The surface this binder covered was mostly helical, with exposed hydrophobic side chains, several glutamates around them and a short loop running between the helices. It belonged to a target known as Carrier domain-containing protein.

This was the target's sequence: MTASRPLPGDQAETEIRGWLIDRLSESLSRPRHEINPDMPFIECGLDSVAALSLFGDIEEKFGLYLEPAIAWEYHPTVTAMAAYLASEAGASA

The starting design was a minibinder of 89 residues: SSEAKYAAASKLFMMLSEVMKIIREGGLSKSQVKKIRSEIISAVSENEGDPKEVARAIINGDPKFEGMNKLLSKSQLKKLKKIAKKYLN

The predicted pose of the binder on its target:
């Protein structure tokens, strides 16, 4: 499977948000509607192991490097991460 | 406590950012970097996310770091150990 490059702007961010919600839904064994996209990952119940796995999945999906400290400290929610990834995908291309 | 868990995760991820920078600069393929990353994730899991225990594993050259120990140069491994030592205090 070739890595898909999301489109810049609101469409790309919306698609990334949905994908992240799916990943959290699977990781936490919760339905999508129970995933609060504005809640910090640690408060959602994502421990450091699961967070590192998520960050690795993000890197593989988007073909970019995700610095763990920056992801954890500055983009700690689905909403923040989706905005960051949308911006980075446009810049890193 | 919640605060303690957050602080430990933050410290762990700060250390891993520095560690992954050395690994990425090592001229390794994407699959080789992925192998080393998976070894780090396993070490974090085995040590319950404790940044000091992960740091000790790196410093001691834990044999579970097969890819890290084989794929990185001696100079790069020395840099990783120097980074990890910062997180024992």
């Amino acid at each position: 499977m070739t890595a898909s490059r999301p489109l810049p702007g609101d469409q790309a961010e919306t698609e990334i948000r949905g994908w992240l919600i799916d990943r959290l839904s699977e990781s936490l064994s919760r339905p999508r509607h129970e995933i609060n996209p504005d809640m910090p990952f640690i408060e959602c119940g994502l421990d450091s192991v699961a967070a590192l796995s998520l960050f690795g999945d993000i890197e593989e999906k988007f073909g970019l490097y995700l610095e763990p400290a920056i992801a954890w400290e500055y983009h700690p929610t689905v909403t923040a991460m989706a905005a960051y990834l949308a911006s980075e995908a446009g810049a890193s291309a | 406590s919640s605060e303690a868990k957050y602080a430990a995760a933050s410290k762990l991820f700060m250390m891993l950012s520095e560690v992954m920078k050395i690994i990425r600069e090592g001229g390794l393929s994407k699959s080789q970097v992925k192998k080393i990353r998976s070894e780090i994730i396993s070490a974090v899991s085995e040590n319950e996310g404790d940044p000091k225990e992960v740091a000790r594993a790196i410093i001691n050259g834990d044999p579970k770091f097969e890819g890290m120990n084989k794929l990185l140069s001696k100079s790069q491994l020395k840099k990783l150990k120097k980074i990890a030592k910062k997180y024992l205090n």

All the structures and binding effects described here came from computation, and none from experiment. The binder met the target with its first two helices. Each trial changed the best design so far, which I'll call the parent, and was judged against it.

We began with K21R in the binder's first helix, where Lys21 only grazed the target's Tyr65. Predicted affinity stayed about the same, and the parent was kept. Arg21 formed a salt bridge with the target's Glu67, but an exposed charge pair competes with water and may have added little.

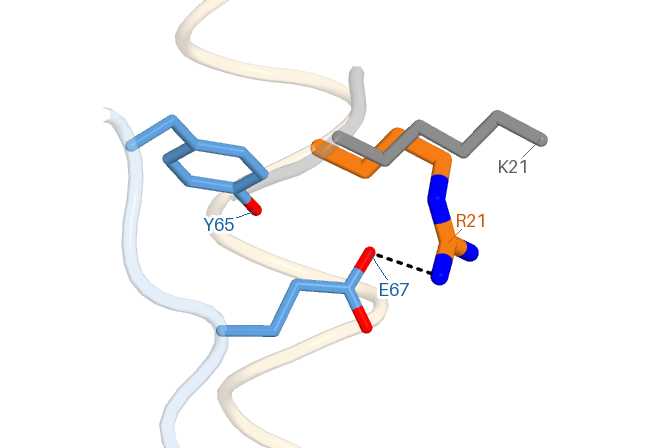
K21R beside the target's Tyr65 and Glu67, with the old side chain gray, the new one orange and target residues blue. Throughout, dashed lines are the polar contacts of just the one model drawn; the description keeps to bonds found in a majority of the models.

Next came R37Y in the binder's second helix. Arg37 lay against the target's Gly56 and made a salt bridge with Glu59. Predicted affinity increased greatly, and this design became the parent. Tyr37 rested on the target's Leu52 and Gly56 and hydrogen-bonded to the Leu52 backbone, while the binder's Ser45 slipped away from the target's Val49. Glycine leaves an open patch on a helix, and a flat ring anchored by its hydroxyl probably covered that patch better than a flexible arginine did.

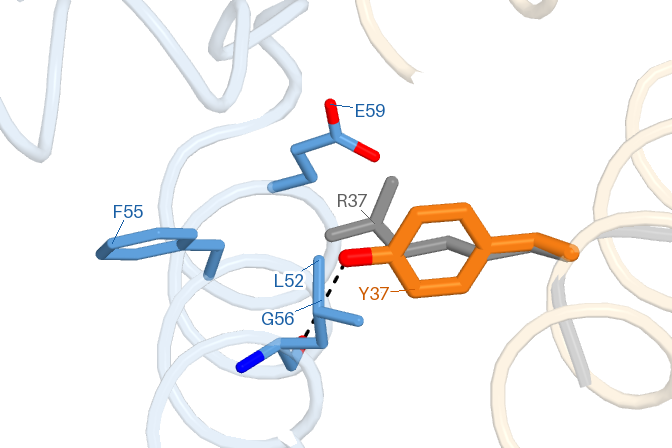
R37Y with the target's Leu52, Phe55, Gly56 and Glu59.

F13Y altered the middle of the interface, where the first helix's Phe13 sat among the target's Ser48, Ala51, Leu52, Pro68, Ala69 and Trp72. The substitution was predicted to be harmless, though it was not adopted. Tyr13 kept all those neighbours except Ala51, which suggested that the ring did much the same job with a hydroxyl attached.

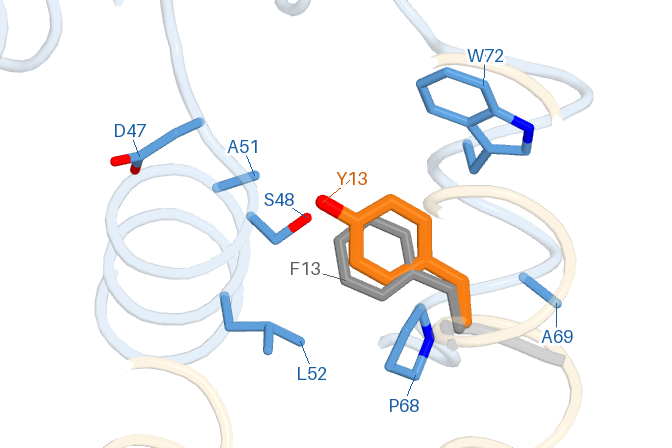
F13Y among target residues including Ala51, Leu52, Pro68 and Trp72.

Near the start of that helix, Y6E replaced a tyrosine that touched the target's Ile42 and Trp72 and hydrogen-bonded to Glu73. The variant was predicted to bind about as tightly as the parent, which stayed in place. Glu6 retained only the Ile42 contact, so the tyrosine's other interactions were apparently dispensable.

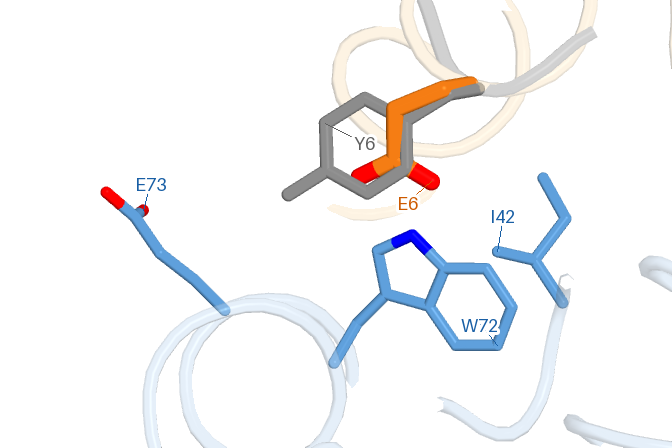
Y6E with the target's Ile42, Trp72 and Glu73.

The following trial combined M20V, I41T and S45L. The binder's Met20 and Ser45 brushed the target's Tyr65 and Val49, respectively, and its Ile41 leaned on Leu52. This design was expected to be a much weaker binder and was dropped. Each new side chain contacted its predecessor's partner, but Phe13 lost the target's Ala69, and Tyr37 lost both Gly56 and its backbone hydrogen bond. The interface may have shifted, though no one substitution could be blamed.

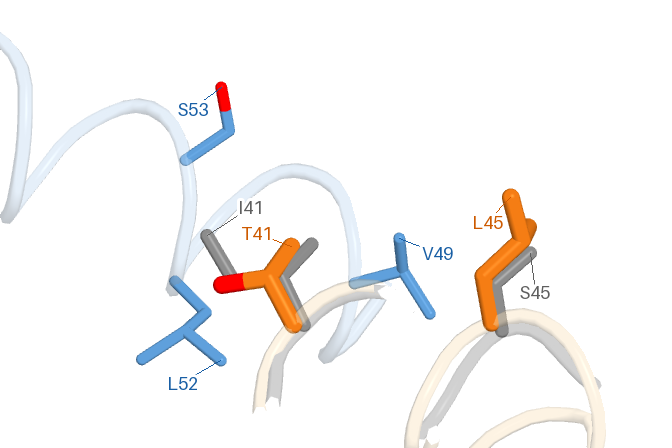
I41T and S45L facing the target's Val49, Leu52 and Ser53.

K21R then returned alongside R24F and G49K. In the parent, Lys21 skimmed the target's Tyr65, Arg24 lay against Tyr65 and paired with Glu59, and Gly49, in a binder loop, just reached the target's Ser48. Predicted affinity decreased sharply, so the parent stood. Arg21 paired with the target's Glu67, and Lys49 paired with Asp47 while touching Ser48 and Val49. Phe24 and Met20 both met Tyr65, but the Glu59 salt bridge was gone. Since K21R alone had been neutral, suspicion fell on that lost bridge or on replacing a flexible loop glycine.

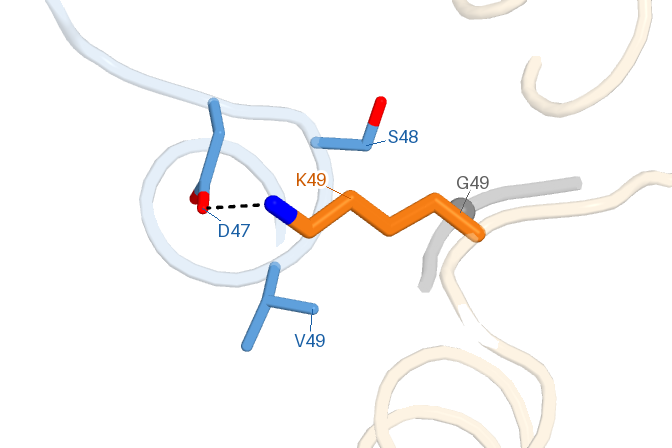
G49K beside the target's Asp47, Ser48 and Val49.

S17Y changed a serine in the binder's first helix that touched the target's Glu67 and hydrogen-bonded to the backbone of Ala69. It was predicted to be very harmful and was discarded. Tyr17 still touched Glu67, but the hydrogen bond vanished and contacts elsewhere rearranged, with the binder's Tyr6 leaving the target's Ile42. A large ring probably could not fit so close to the target's backbone.

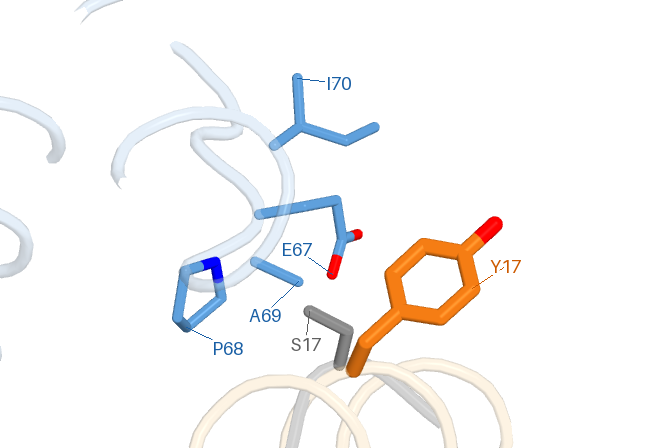
S17Y with the target's Glu67, Pro68, Ala69 and Ile70.

R24L, on its own, replaced the binder arginine that met the target's Glu59 and Tyr65. This variant was predicted to bind more weakly and was not kept. Leu24 preserved the Tyr65 contact but could not form the salt bridge. As with phenylalanine at this position, the missing positive charge was a plausible cause.

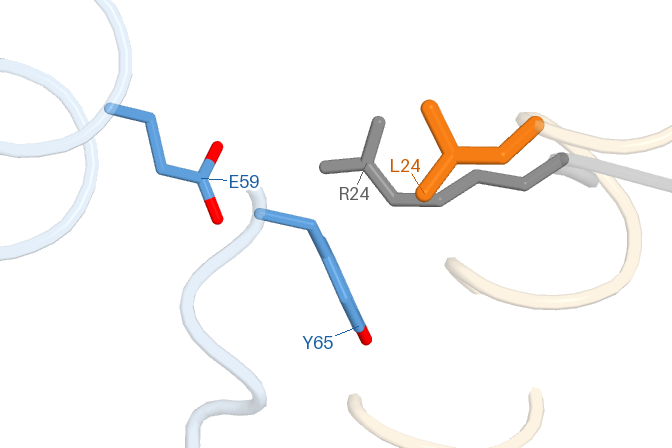
R24L with the target's Glu59 and Tyr65.

A9I enlarged a first-helix alanine that rested on the target's Trp72. The substitution was expected to enhance affinity, and it joined Tyr37 in the parent. Ile9 had the same partner, so the likely gain was fuller coverage of the broad tryptophan ring by a larger hydrophobic side chain.

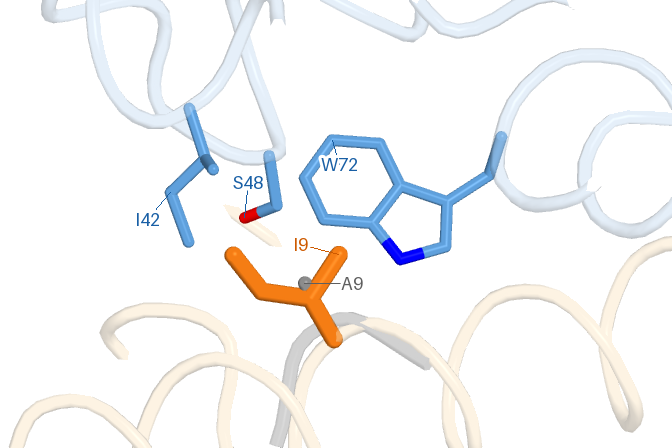
A9I near the target's Ile42, Ser48 and Trp72.

With F13M we went back to the binder's central phenylalanine, which by now touched the target's Phe55 as well as its earlier neighbours. Predicted affinity hardly moved, and Phe13 stayed. Met13 gave up Ser48 and Ala51 but held Leu52, Phe55, Pro68, Ala69 and Trp72, while the binder's Ser10 gained a hydrogen bond to the target's Glu73. This site seemed to need hydrophobic bulk more than aromaticity.

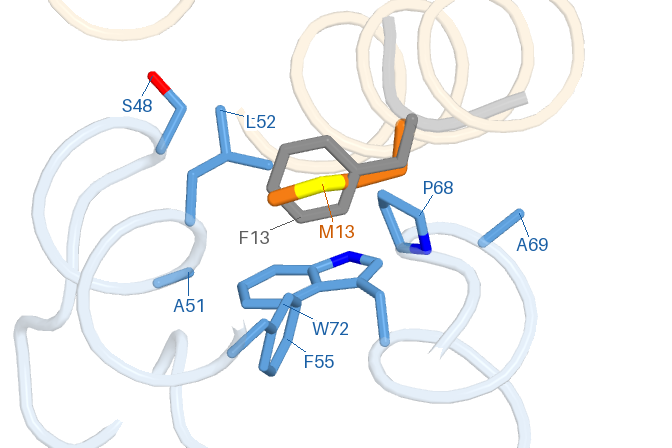
F13M among target residues including Leu52, Phe55, Pro68 and Trp72.

I9Y, S10F and I41Y were tried together. The binder's Ile9 lay on the target's Trp72, Ser10 grazed that same ring, and Ile41 met the target's Leu52. The combination was expected to reduce affinity greatly and was set aside. On the target, Tyr9 spread over Ile42, Asp47, Ser48 and Trp72, Phe10 reached Ala69 and Glu73, and Tyr41 touched Leu52 and Ser53. Yet the binder's Tyr37 no longer nestled against Leu52. Together, the new rings may have crowded out an existing fit.

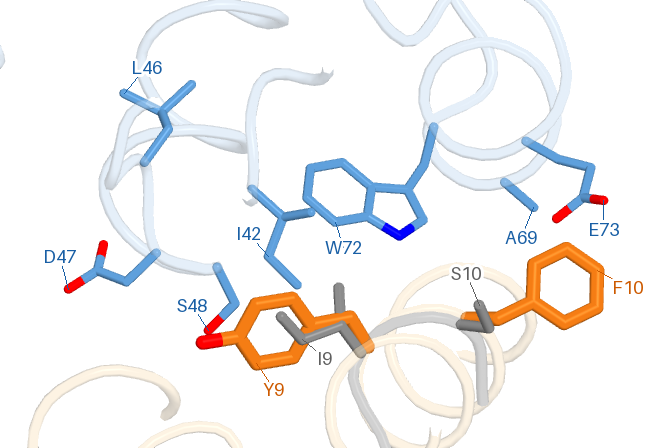
I9Y and S10F with target residues including Ile42, Ala69, Trp72 and Glu73.

K21S shortened a binder lysine that had no consistent target contact in this parent. It was predicted to be harmless, and the parent remained as it was. Ser21 found no partner either, so there was presumably little to lose or gain.

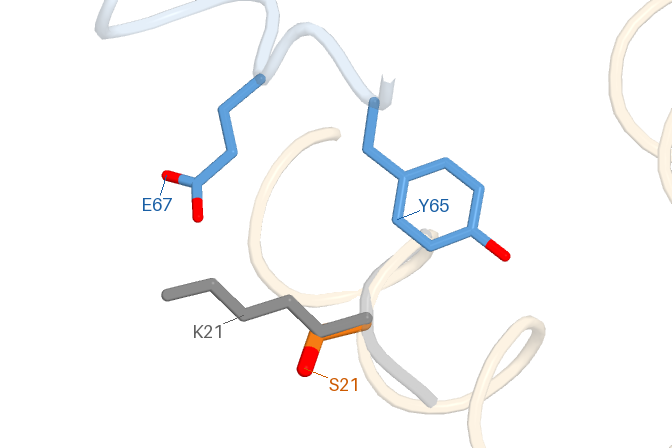
K21S with the target's Tyr65 and Glu67.

A4S changed an alanine early in the binder's first helix, away from the target. Predicted affinity was essentially unchanged, and Ala4 was retained. The serine also stayed out of reach, which probably explained the indifference.

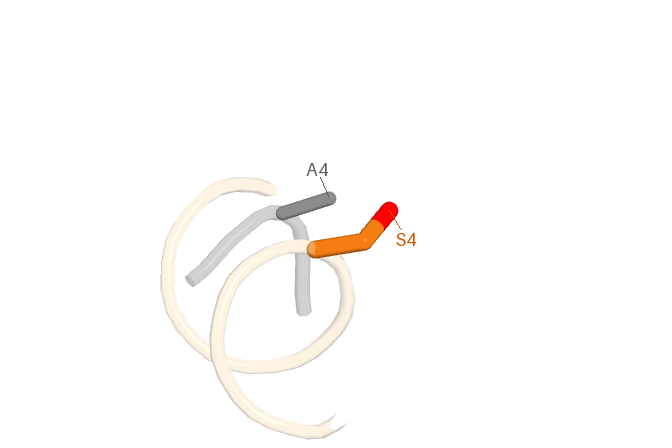
A4S, with no target residue near enough to be drawn.

S17E revisited the binder serine that hydrogen-bonded to the backbone of the target's Ala69. Predicted affinity decreased, and the serine was kept. Glu17 touched the target's Glu67, Pro68 and Ala69 and hydrogen-bonded to the backbones of Ala69 and Ile70, but it also brought a negative charge close to Glu67. Repulsion likely outweighed the added contacts.

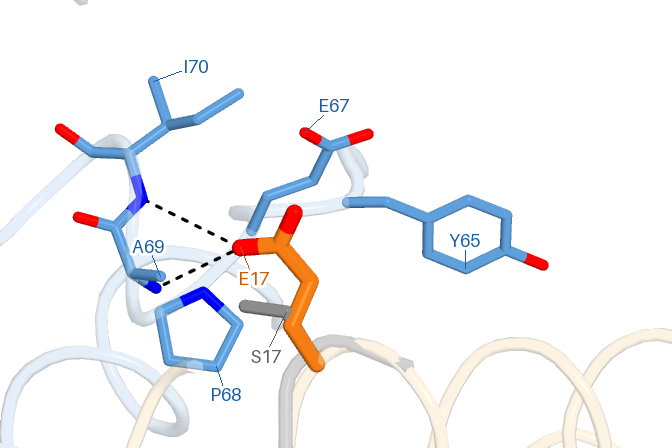
S17E beside the target's Tyr65, Glu67, Pro68, Ala69 and Ile70.

Another trial joined S10V, M20L and K21R along the binder's first helix. Ser10 only brushed the target's Trp72, and neither Met20 nor Lys21 had a lasting partner. This design was predicted to bind more tightly, and all three substitutions passed into the parent. Val10 now met the target's Glu73, Leu20 lay on Pro68, and Arg21 paired with Glu67. K21R had been neutral in an earlier parent, so the new nonpolar contacts may have mattered, but the contributions could not be separated.

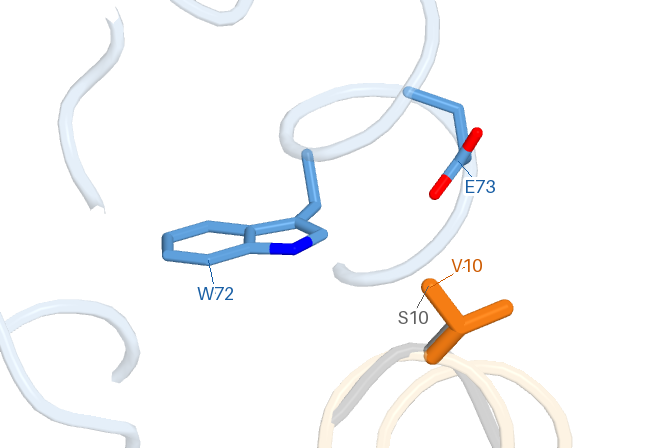
S10V with the target's Trp72 and Glu73.

L16W replaced a first-helix leucine that sat against the target's Leu52. The result was expected to be a far weaker binder and was not carried forward. Trp16 reached both Leu52 and Pro68, and some contacts appeared elsewhere, but the binder's Tyr6 lost its hydrogen bond to Glu73, Phe13 left Ser48, and Tyr37 stopped resting on Leu52. The bulky ring probably pushed its neighbours out of position.

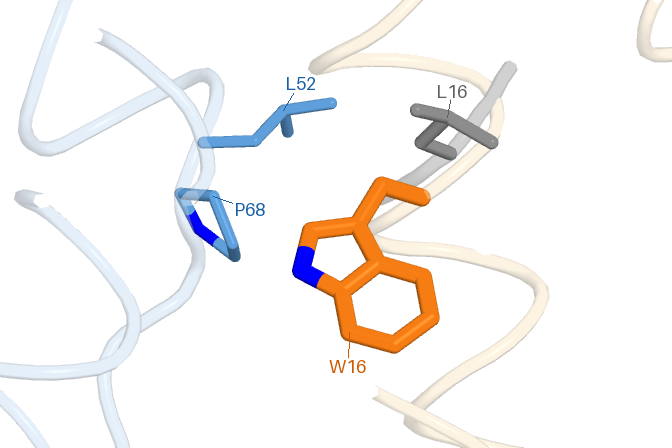
L16W against the target's Leu52 and Pro68.

The best design overall therefore carried A9I, S10V, M20L, K21R and R37Y. It was predicted to bind far more tightly than the starting design, and its interface was modelled with confidence.

This was its sequence: SSEAKYAAIVKLFMMLSEVLRIIREGGLSKSQVKKIYSEIISAVSENEGDPKEVARAIINGDPKFEGMNKLLSKSQLKKLKKIAKKYLN

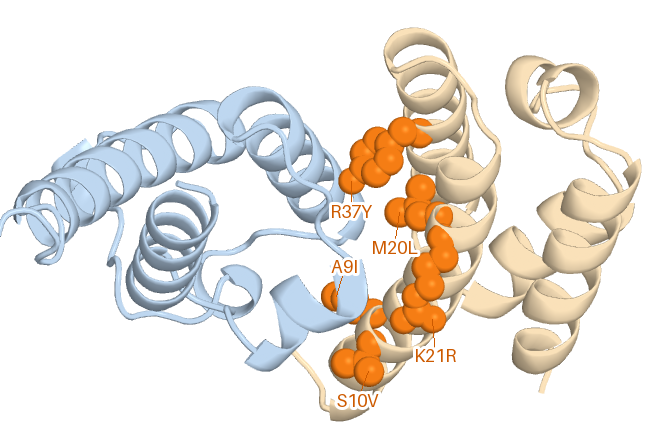
The final complex, with the target pale blue, the binder pale orange and the side chains that differ from the start as orange spheres.

So what did this target want from a binder? The predictions favored a closely fitted hydrophobic centre over the target's Leu52, Pro68 and Trp72. On the binder, that meant a sizeable side chain at position 13, where phenylalanine, tyrosine and methionine served about equally, with leucine at 16, isoleucine at 9, and Ile41 and Val44 alongside. The largest predicted gain came from Tyr37, which covered the target's Gly56 and hydrogen-bonded to the Leu52 backbone.

Around that centre, the predictions favored a small hydrogen-bonding serine at binder position 17 and a positive arginine at 24, facing the target's Glu59. Val10, Leu20 and Arg21 helped as a group, while binder positions 4, 6 and 21 tolerated the single substitutions tried. The things to avoid, by these predictions, were bulk or negative charge at 17, an uncharged residue at 24, tryptophan at 16, and several new aromatic rings at once, particularly where extra contacts came at the expense of Tyr37's fit against the target's Leu52.